A binder must shed water from whatever surface it covers and make up for the polar interactions lost along the way. The site considered here mixes hydrocarbon side chains with acidic and basic ones across strands, loops and a stretch of helix, so it poses a problem of both shape and charge. The target is a polyketide cyclase / dehydrase and lipid transport protein from Actinoalloteichus hymeniacidonis, and the binder is a nanobody.

Target sequence: MSAVARVPALWMSEVGGHQTDVWVSAAKRMDGWRVRIEGGHLVAGIVSAEVFPADALELSTAVGSGGRLVVAGRHLGEHRAVRVDRPAYDLEIAMLAGGDLLGRWLVRPEFLATLAGLLRRAASALDAREATT

Starting nanobody: QVQLVETGGGLVQAGGSLRLSCAASGNISRFLEMGWYRQAPGKQRELVAAIYRRGNLEYADSVQGRFTISRDNAKNAVYLQMNSLTPEDTAVYFCNAFVAPVRSPDTVYDYWGQGTQVTVSS

Modelled complex:
């Protein structure tokens, strides 16, 4: 259980963008904790992926530096890749699976420090828990 | 294009051990994840164990503590050590690789081996 935190984002379809959010939260699994990343999607409602805390830290670094990074994760047992990239002004987040683009979100530069912080805090809190056991 | 070849399957008595190997044709240090899945007759394919690019591990609850996945980047291979085997572990075991092209924004690929049979007799 942890607070749901978000940044504004634009979900991108072939015909344009739709205002939504990207959320970062903790997700409990039987074998430990994950960081859940979710994006609003006009058709699917929400698209989610859970990644290891260490991968969330790498995503946080990529968000802060404008670098490109792809990490593996899962949702409901199925593979999902999370990609961040900054090919232009906005940061792009994509979720991918099985030859499909599940969703693509643009995050404006003024929210990138916040997003990186959300990823780092979620991953670091879970890492601290693992260290005490 | 990635080719995966599994070896090490066979017949073993309950309580025994087997070690599966999966050799890959691509550079596994760049894959997002490699793993072992299994499929018993009449059942859906299920994840057994996975190793992620950064080294994180994932195991099915039913094999936790008995099976160990490992990776050797120099040999470009992934292994599954299976101990304390029971007849419930009988299945075809498949190697999987999950790969993202560096510049393709629209896809990721799963590659599968042809599978190796593991049979555990009582």
């Amino acid at each position: 259980m942890s607070a749901v935190a978000r940044v504004p984002a634009l979900w991108m379809s072939e015909v344009g963008g739709h205002q939504t959010d990207v959320w970062v939260s903790a997700a409990k699994r039987m074998d430990g904790w994950r960081v859940r990343i979710e994006g609003g999607h006009l058709v699917a409602g929400i698209v989610s992926a859970e990644v290891f805390p260490a991968d969330a830290l790498e995503l946080s670094t990529a968000v802060g530096s404008g670098g490109r990074l792809v990490v593996a994760g899962r949702h409901l047992g199925e593979h999902r890749a999370v990609r961040v990239d900054r090919p232009a002004y906005d940061l792009e987040i994509a979720m991918l699976a099985g030859g499909d683009l599940l969703g693509r979100w643009l995050v404006r530069p003024e929210f990138l420090a916040t997003l990186a912080g959300l990823l780092r805090r979620a991953a670091s809190a879970l890492d601290a828990r693992e260290a005490t056991t | 294009q990635v080719q995966l070849v599994e070896t090490g399957g066979g017949l073993v008595q309950a309580g025994g051990s087997l070690r599966l190997s999966c050799a890959a044709s691509g550079n596994i240090s760049r894959f997002l994840e490699m793993g072992w899945y299994r499929q018993a007759p009449g059942k859906q394919r299920e994840l057994v164990a996975a190793i992620y690019r950064r080294g994180n591990l994932e195991y099915a609850d039913s094999v936790q503590g008995r099976f160990t996945i490992s990776r050797d980047n120099a040999k470009n291979a992934v292994y599954l050590q299976m101990n304390s085997l029971t007849p419930e572990d009988t299945a075809v075991y498949f190697c999987n690789a999950f790969v993202a092209p560096v510049r393709s924004p629209d896809t990721v690929y799963d590659y599968w081996g042809q599978g190796t049979q593991v049979t555990v007799s009582s």

Every structure and binding effect described here comes from computation, not measurement. Numbering is sequential along each chain and follows no antibody scheme. Each trial makes one substitution in the reference, the best design so far, and is judged against it.

## Trial 1: P105L

P105L, in CDR3, leaves predicted affinity essentially unchanged, and proline stays. Both proline and leucine form a backbone hydrogen bond to target Arg83. A contact made through the main chain can survive a change of side chain, which probably explains the tolerance.

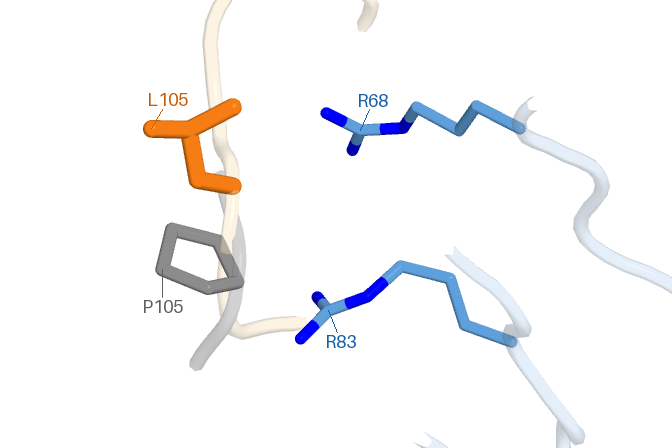
P105L near target Arg68 and Arg83, with the old side chain in gray, the new one in orange and target residues in blue. Only one of the repeated predictions is pictured each time, with dashes for its possible hydrogen bonds; the text goes by what most predictions agree on, which may be fewer bonds.

## Trial 2: D110S

With D110S in CDR3, the modelled interaction gets weaker. Aspartate hydrogen-bonds to target His79, whereas the shorter, neutral serine only grazes it. Binder Tyr37 picks up a bond to that histidine, apparently too little compensation, and binder Asp106 comes near the like charge of target Glu92.

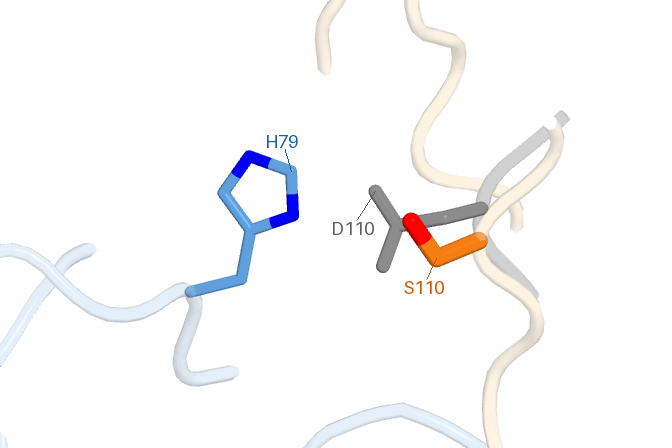
D110S beside target His79.

## Trial 3: L32I

The predicted effect of L32I, in CDR1, is strongly negative. Leucine rests against target Val70 and Ala72. Isoleucine branches closer to the backbone and may fit poorly, but the variant cannot be placed reliably on the target, so no new contacts confirm this.

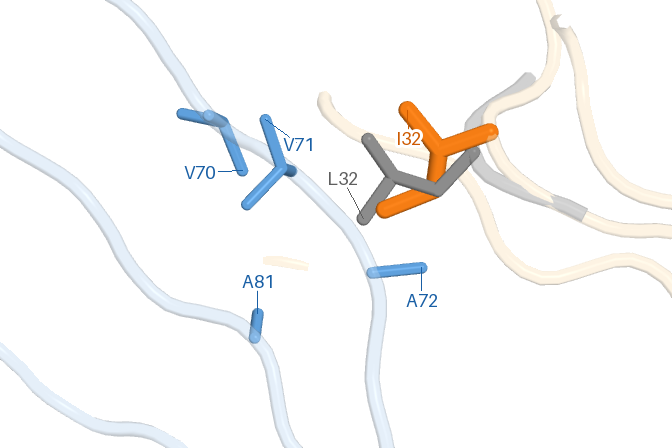
L32I with target Val70, Val71, Ala72 and Ala81.

## Trial 4: R54S

Predicted affinity rises with R54S in CDR2, and this design becomes the reference. Arginine lies against target Glu58 and forms a salt bridge with it, while serine merely brushes target Asp55. The contacts alone do not explain the gain. Possibly the salt bridge fails to repay the cost of immobilizing and dehydrating a long, charged side chain.

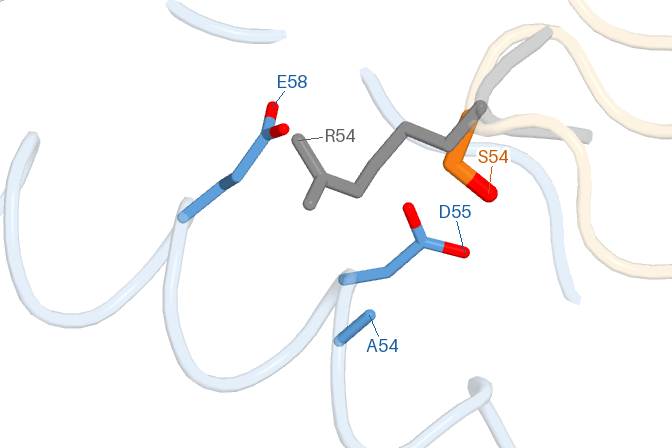
R54S with target Ala54, Asp55 and Glu58.

## Trial 5: R53A

The R53A variant, altered at the adjacent CDR2 position, is expected to be a weaker binder. This arginine hydrogen-bonds to the backbone of target Val70. Alanine has neither the reach nor a side-chain donor and keeps no lasting contact, the likely cause of the loss.

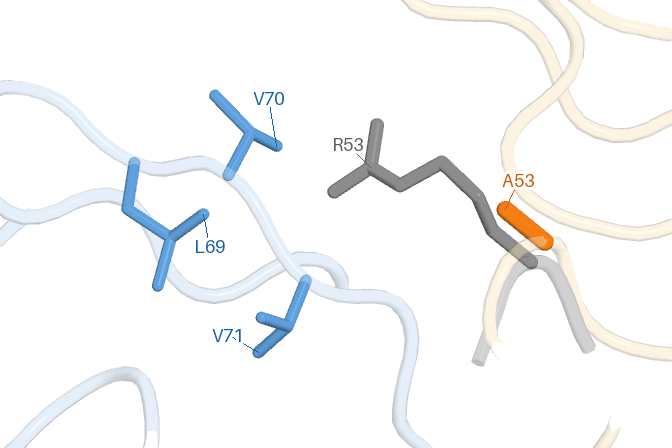
R53A with target Leu69, Val70 and Val71.

## Trial 6: N56K

N56K, also in CDR2, has a negative predicted effect. Asparagine and lysine both lean on target Phe52, so the contacts offer no clear reason. Lysine's length or charge may be awkward beside the aromatic ring.

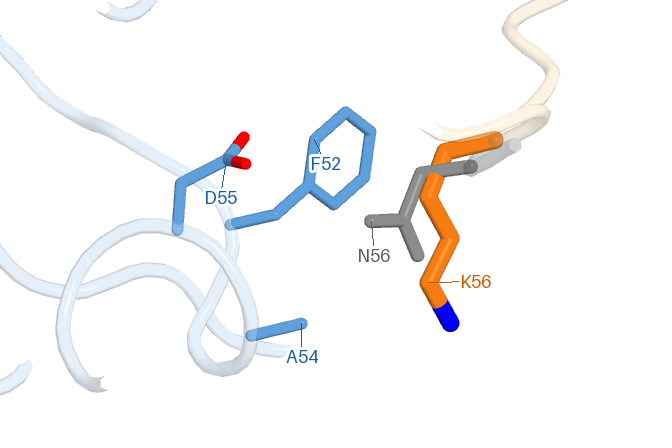
N56K with target Phe52, Ala54 and Asp55.

## Trial 7: A100V

With A100V in CDR3, the modelled interaction gets stronger, and the substitution is carried forward. In the outgoing reference, alanine scarcely reaches target Val70, but valine's extra methyl groups settle against it. Binder Asp106 also gains a salt bridge to target Arg68 and a backbone hydrogen bond to target Arg83, suggesting that the whole loop sits better.

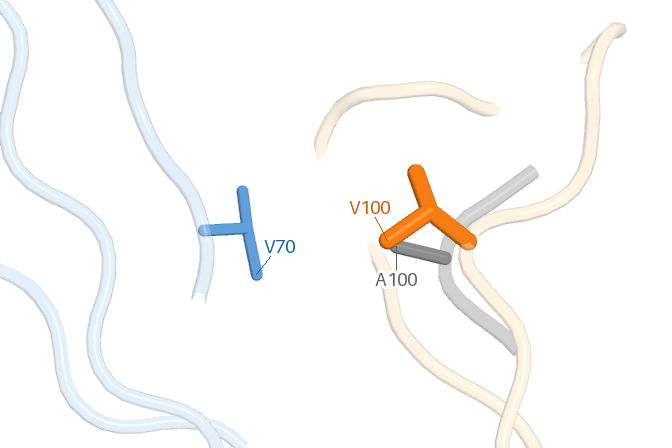
A100V beside target Val70.

## Trial 8: N56S

N56S raises predicted affinity and joins R54S and A100V in the reference. Serine preserves the CDR2 contact with target Phe52, and binder Glu58 now meets that ring too. The smaller side chain plausibly leaves room for its neighbor to approach.

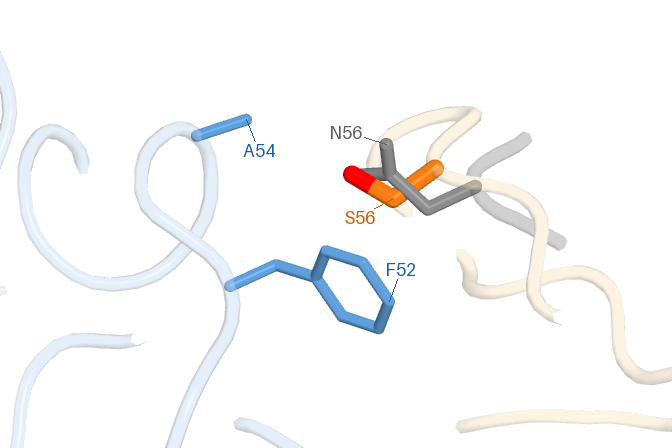
N56S with target Phe52 and Ala54.

## Trial 9: V108I

After V108I in CDR3, predicted affinity falls sharply. Valine nestles among target Ala81, Leu96 and Ala97, while its backbone hydrogen-bonds to that of target Gly99. Isoleucine keeps this bond and the leucine contact but loses the alanines, and binder Tyr109 parts from target Gly99. The space seems too tight for an added carbon.

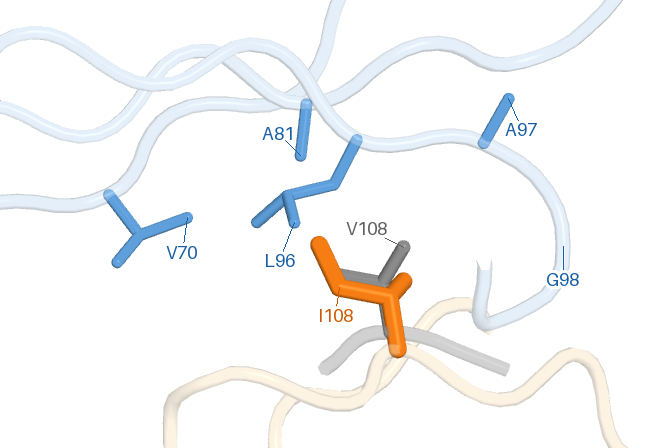
V108I with target Val70, Ala81, Leu96, Ala97 and Gly98.

## Trial 10: N96T

N96T, at the base of CDR3, is expected to give a much weaker binder. Asparagine makes only glancing contact with target His79, and threonine makes no persistent contact. So small a change does not explain the loss, though a branched residue here might disturb the loop's conformation.

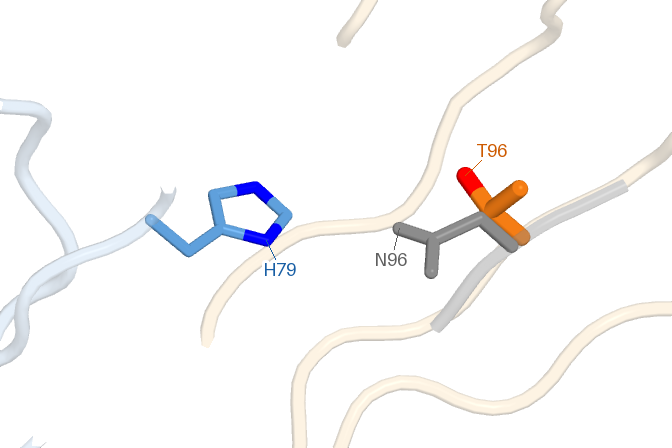
N96T beside target His79.

## Trial 11: V108E

V108E has a large negative predicted effect. Glutamate retains neither valine's nonpolar contacts nor its backbone bond to target Gly99. Binder Asp106 also loses its salt bridge and hydrogen bond to target Arg83, although binder Tyr109 finds target Gly98. Burying a carboxylate among hydrocarbon groups is costly, which probably drives this part of CDR3 away.

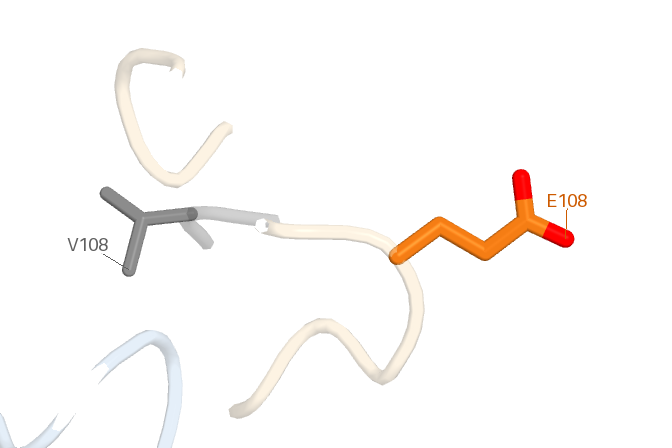
V108E, with the old binder laid onto the new pose and no target residue close enough to be drawn.

## Trial 12: F98I

The modelled interaction gets far weaker with F98I in CDR3. Phenylalanine spans target Ala72, His79, Arg80 and Ala81, whereas isoleucine reaches only the histidine. Other contacts go too, including the salt bridge from binder Asp106 to target Arg83. Hydrophobicity alone appears insufficient where a broad, flat ring covers the strands.

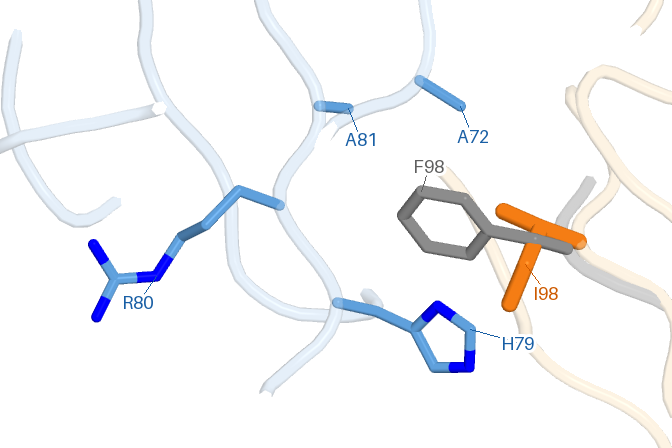
F98I with target Ala72, His79, Arg80 and Ala81.

## Trial 13: V108P

V108P makes predicted affinity fall steeply. Of valine's partners, proline keeps only target Ala81. It has no amide hydrogen to donate, consistent with the loss of the backbone bond to target Gly99. Binder Thr107 now meets that glycine, but binder Val100 leaves target Val70, suggesting a wider distortion of CDR3.

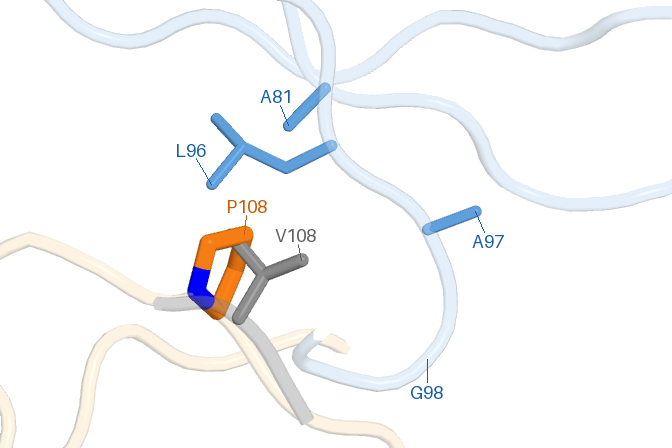
V108P with target Ala81, Leu96, Ala97 and Gly98.

## Trial 14: E33K

For E33K, a charge reversal in CDR1, the predicted effect is severely negative. Both side chains touch and hydrogen-bond to target His79, but lysine replaces the salt bridge to target Arg74 with adjacent positive charges. Binder Tyr52 also loses its hydrogen bond to that arginine. Repulsion in place of attraction is the likely cause.

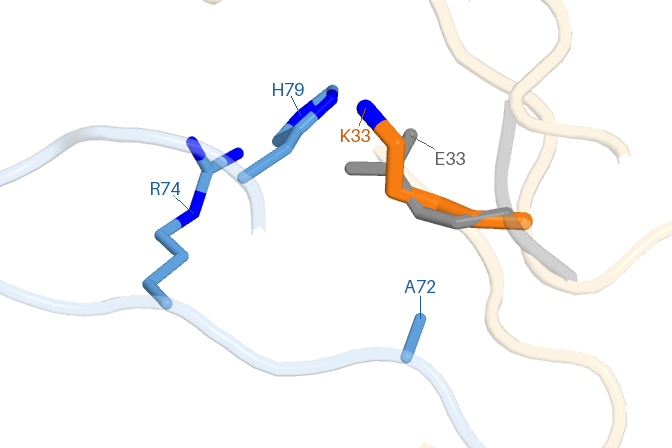
E33K with target Ala72, Arg74 and His79.

## Trial 15: V100N

Predicted affinity holds about level with V100N, and the reference keeps valine. Asparagine also fits against target Val70, while other CDR3 contacts are traded: the backbone bond to target Arg83, for example, passes from binder Asp106 to Pro105. Since alanine does less well here, filling the space may matter more than being nonpolar.

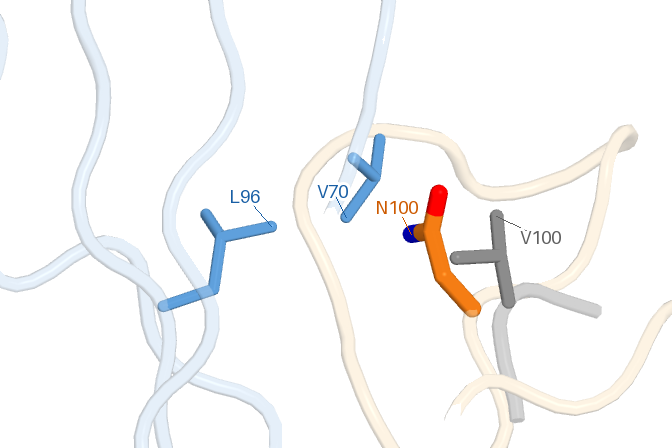
V100N with target Val70 and Leu96.

## Trial 16: S56K

S56K makes the modelled interaction weaker. Lysine, like serine, touches target Phe52, but binder Glu58 loses both that ring and its salt bridge to target Arg34. The hydrogen bond that binder Ser54 makes to target Asp55 in the reference also disappears. A long cation here seems to unsettle its CDR2 neighbors.

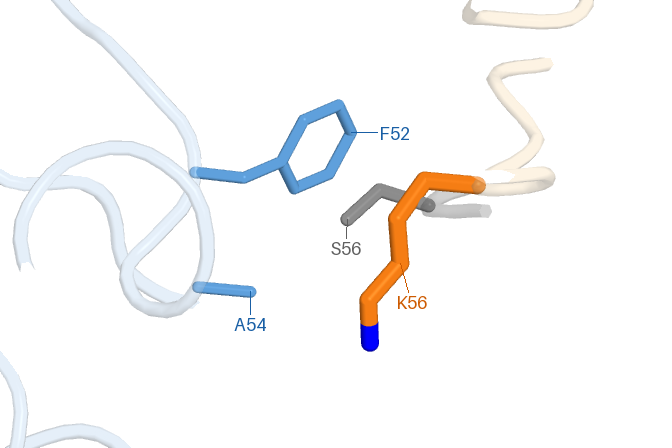
S56K with target Phe52 and Ala54.

## Trial 17: S54E

The S54E variant is expected to be a far weaker binder. Serine's hydrogen bond to target Asp55 gives way to a carboxylate near target Asp55 and Glu58, which probably repel it. Binder Arg53 gains a salt bridge to target Glu58 but gives up its bond to the backbone of target Val70.

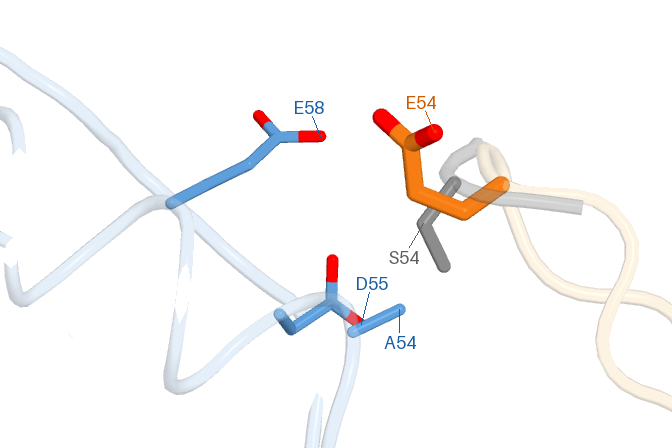
S54E with target Ala54, Asp55 and Glu58.

## The final design and what the target wants

The best design carries R54S, N56S and A100V. It is predicted to bind far more strongly than the starting nanobody, and its interface is modelled with confidence.

Final sequence: QVQLVETGGGLVQAGGSLRLSCAASGNISRFLEMGWYRQAPGKQRELVAAIYRSGSLEYADSVQGRFTISRDNAKNAVYLQMNSLTPEDTAVYFCNAFVVPVRSPDTVYDYWGQGTQVTVSS

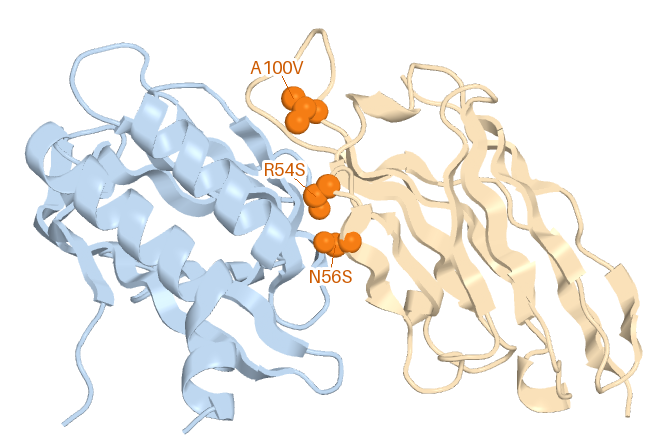
The final complex, with the target in pale blue, the binder in pale orange and the side chains that differ from the start as orange spheres.

Over the target's strands, the predictions favor closely matched shapes on the binder: leucine at 32, an aromatic ring at 98, and valine at 108 with its backbone bonded to target Gly99. Isoleucine is a poor replacement at all three, as are glutamate and proline at 108. Binder position 100 suits a medium-sized residue, valine or asparagine, against target Val70, and 105 accepts proline or leucine.

Among polar groups, they favor binder Glu33 opposite target Arg74, binder Asp110 at target His79, and binder Arg53 reaching the backbone of target Val70. Binder Asn96 is also worth keeping, though its role is unclear. Beside target Phe52 and the acidic helix, small, neutral serines at binder positions 54 and 56 give the best predicted binding of the residues tried. The charges to avoid on the binder are a positive one at 33 or 56 and a negative one at 54.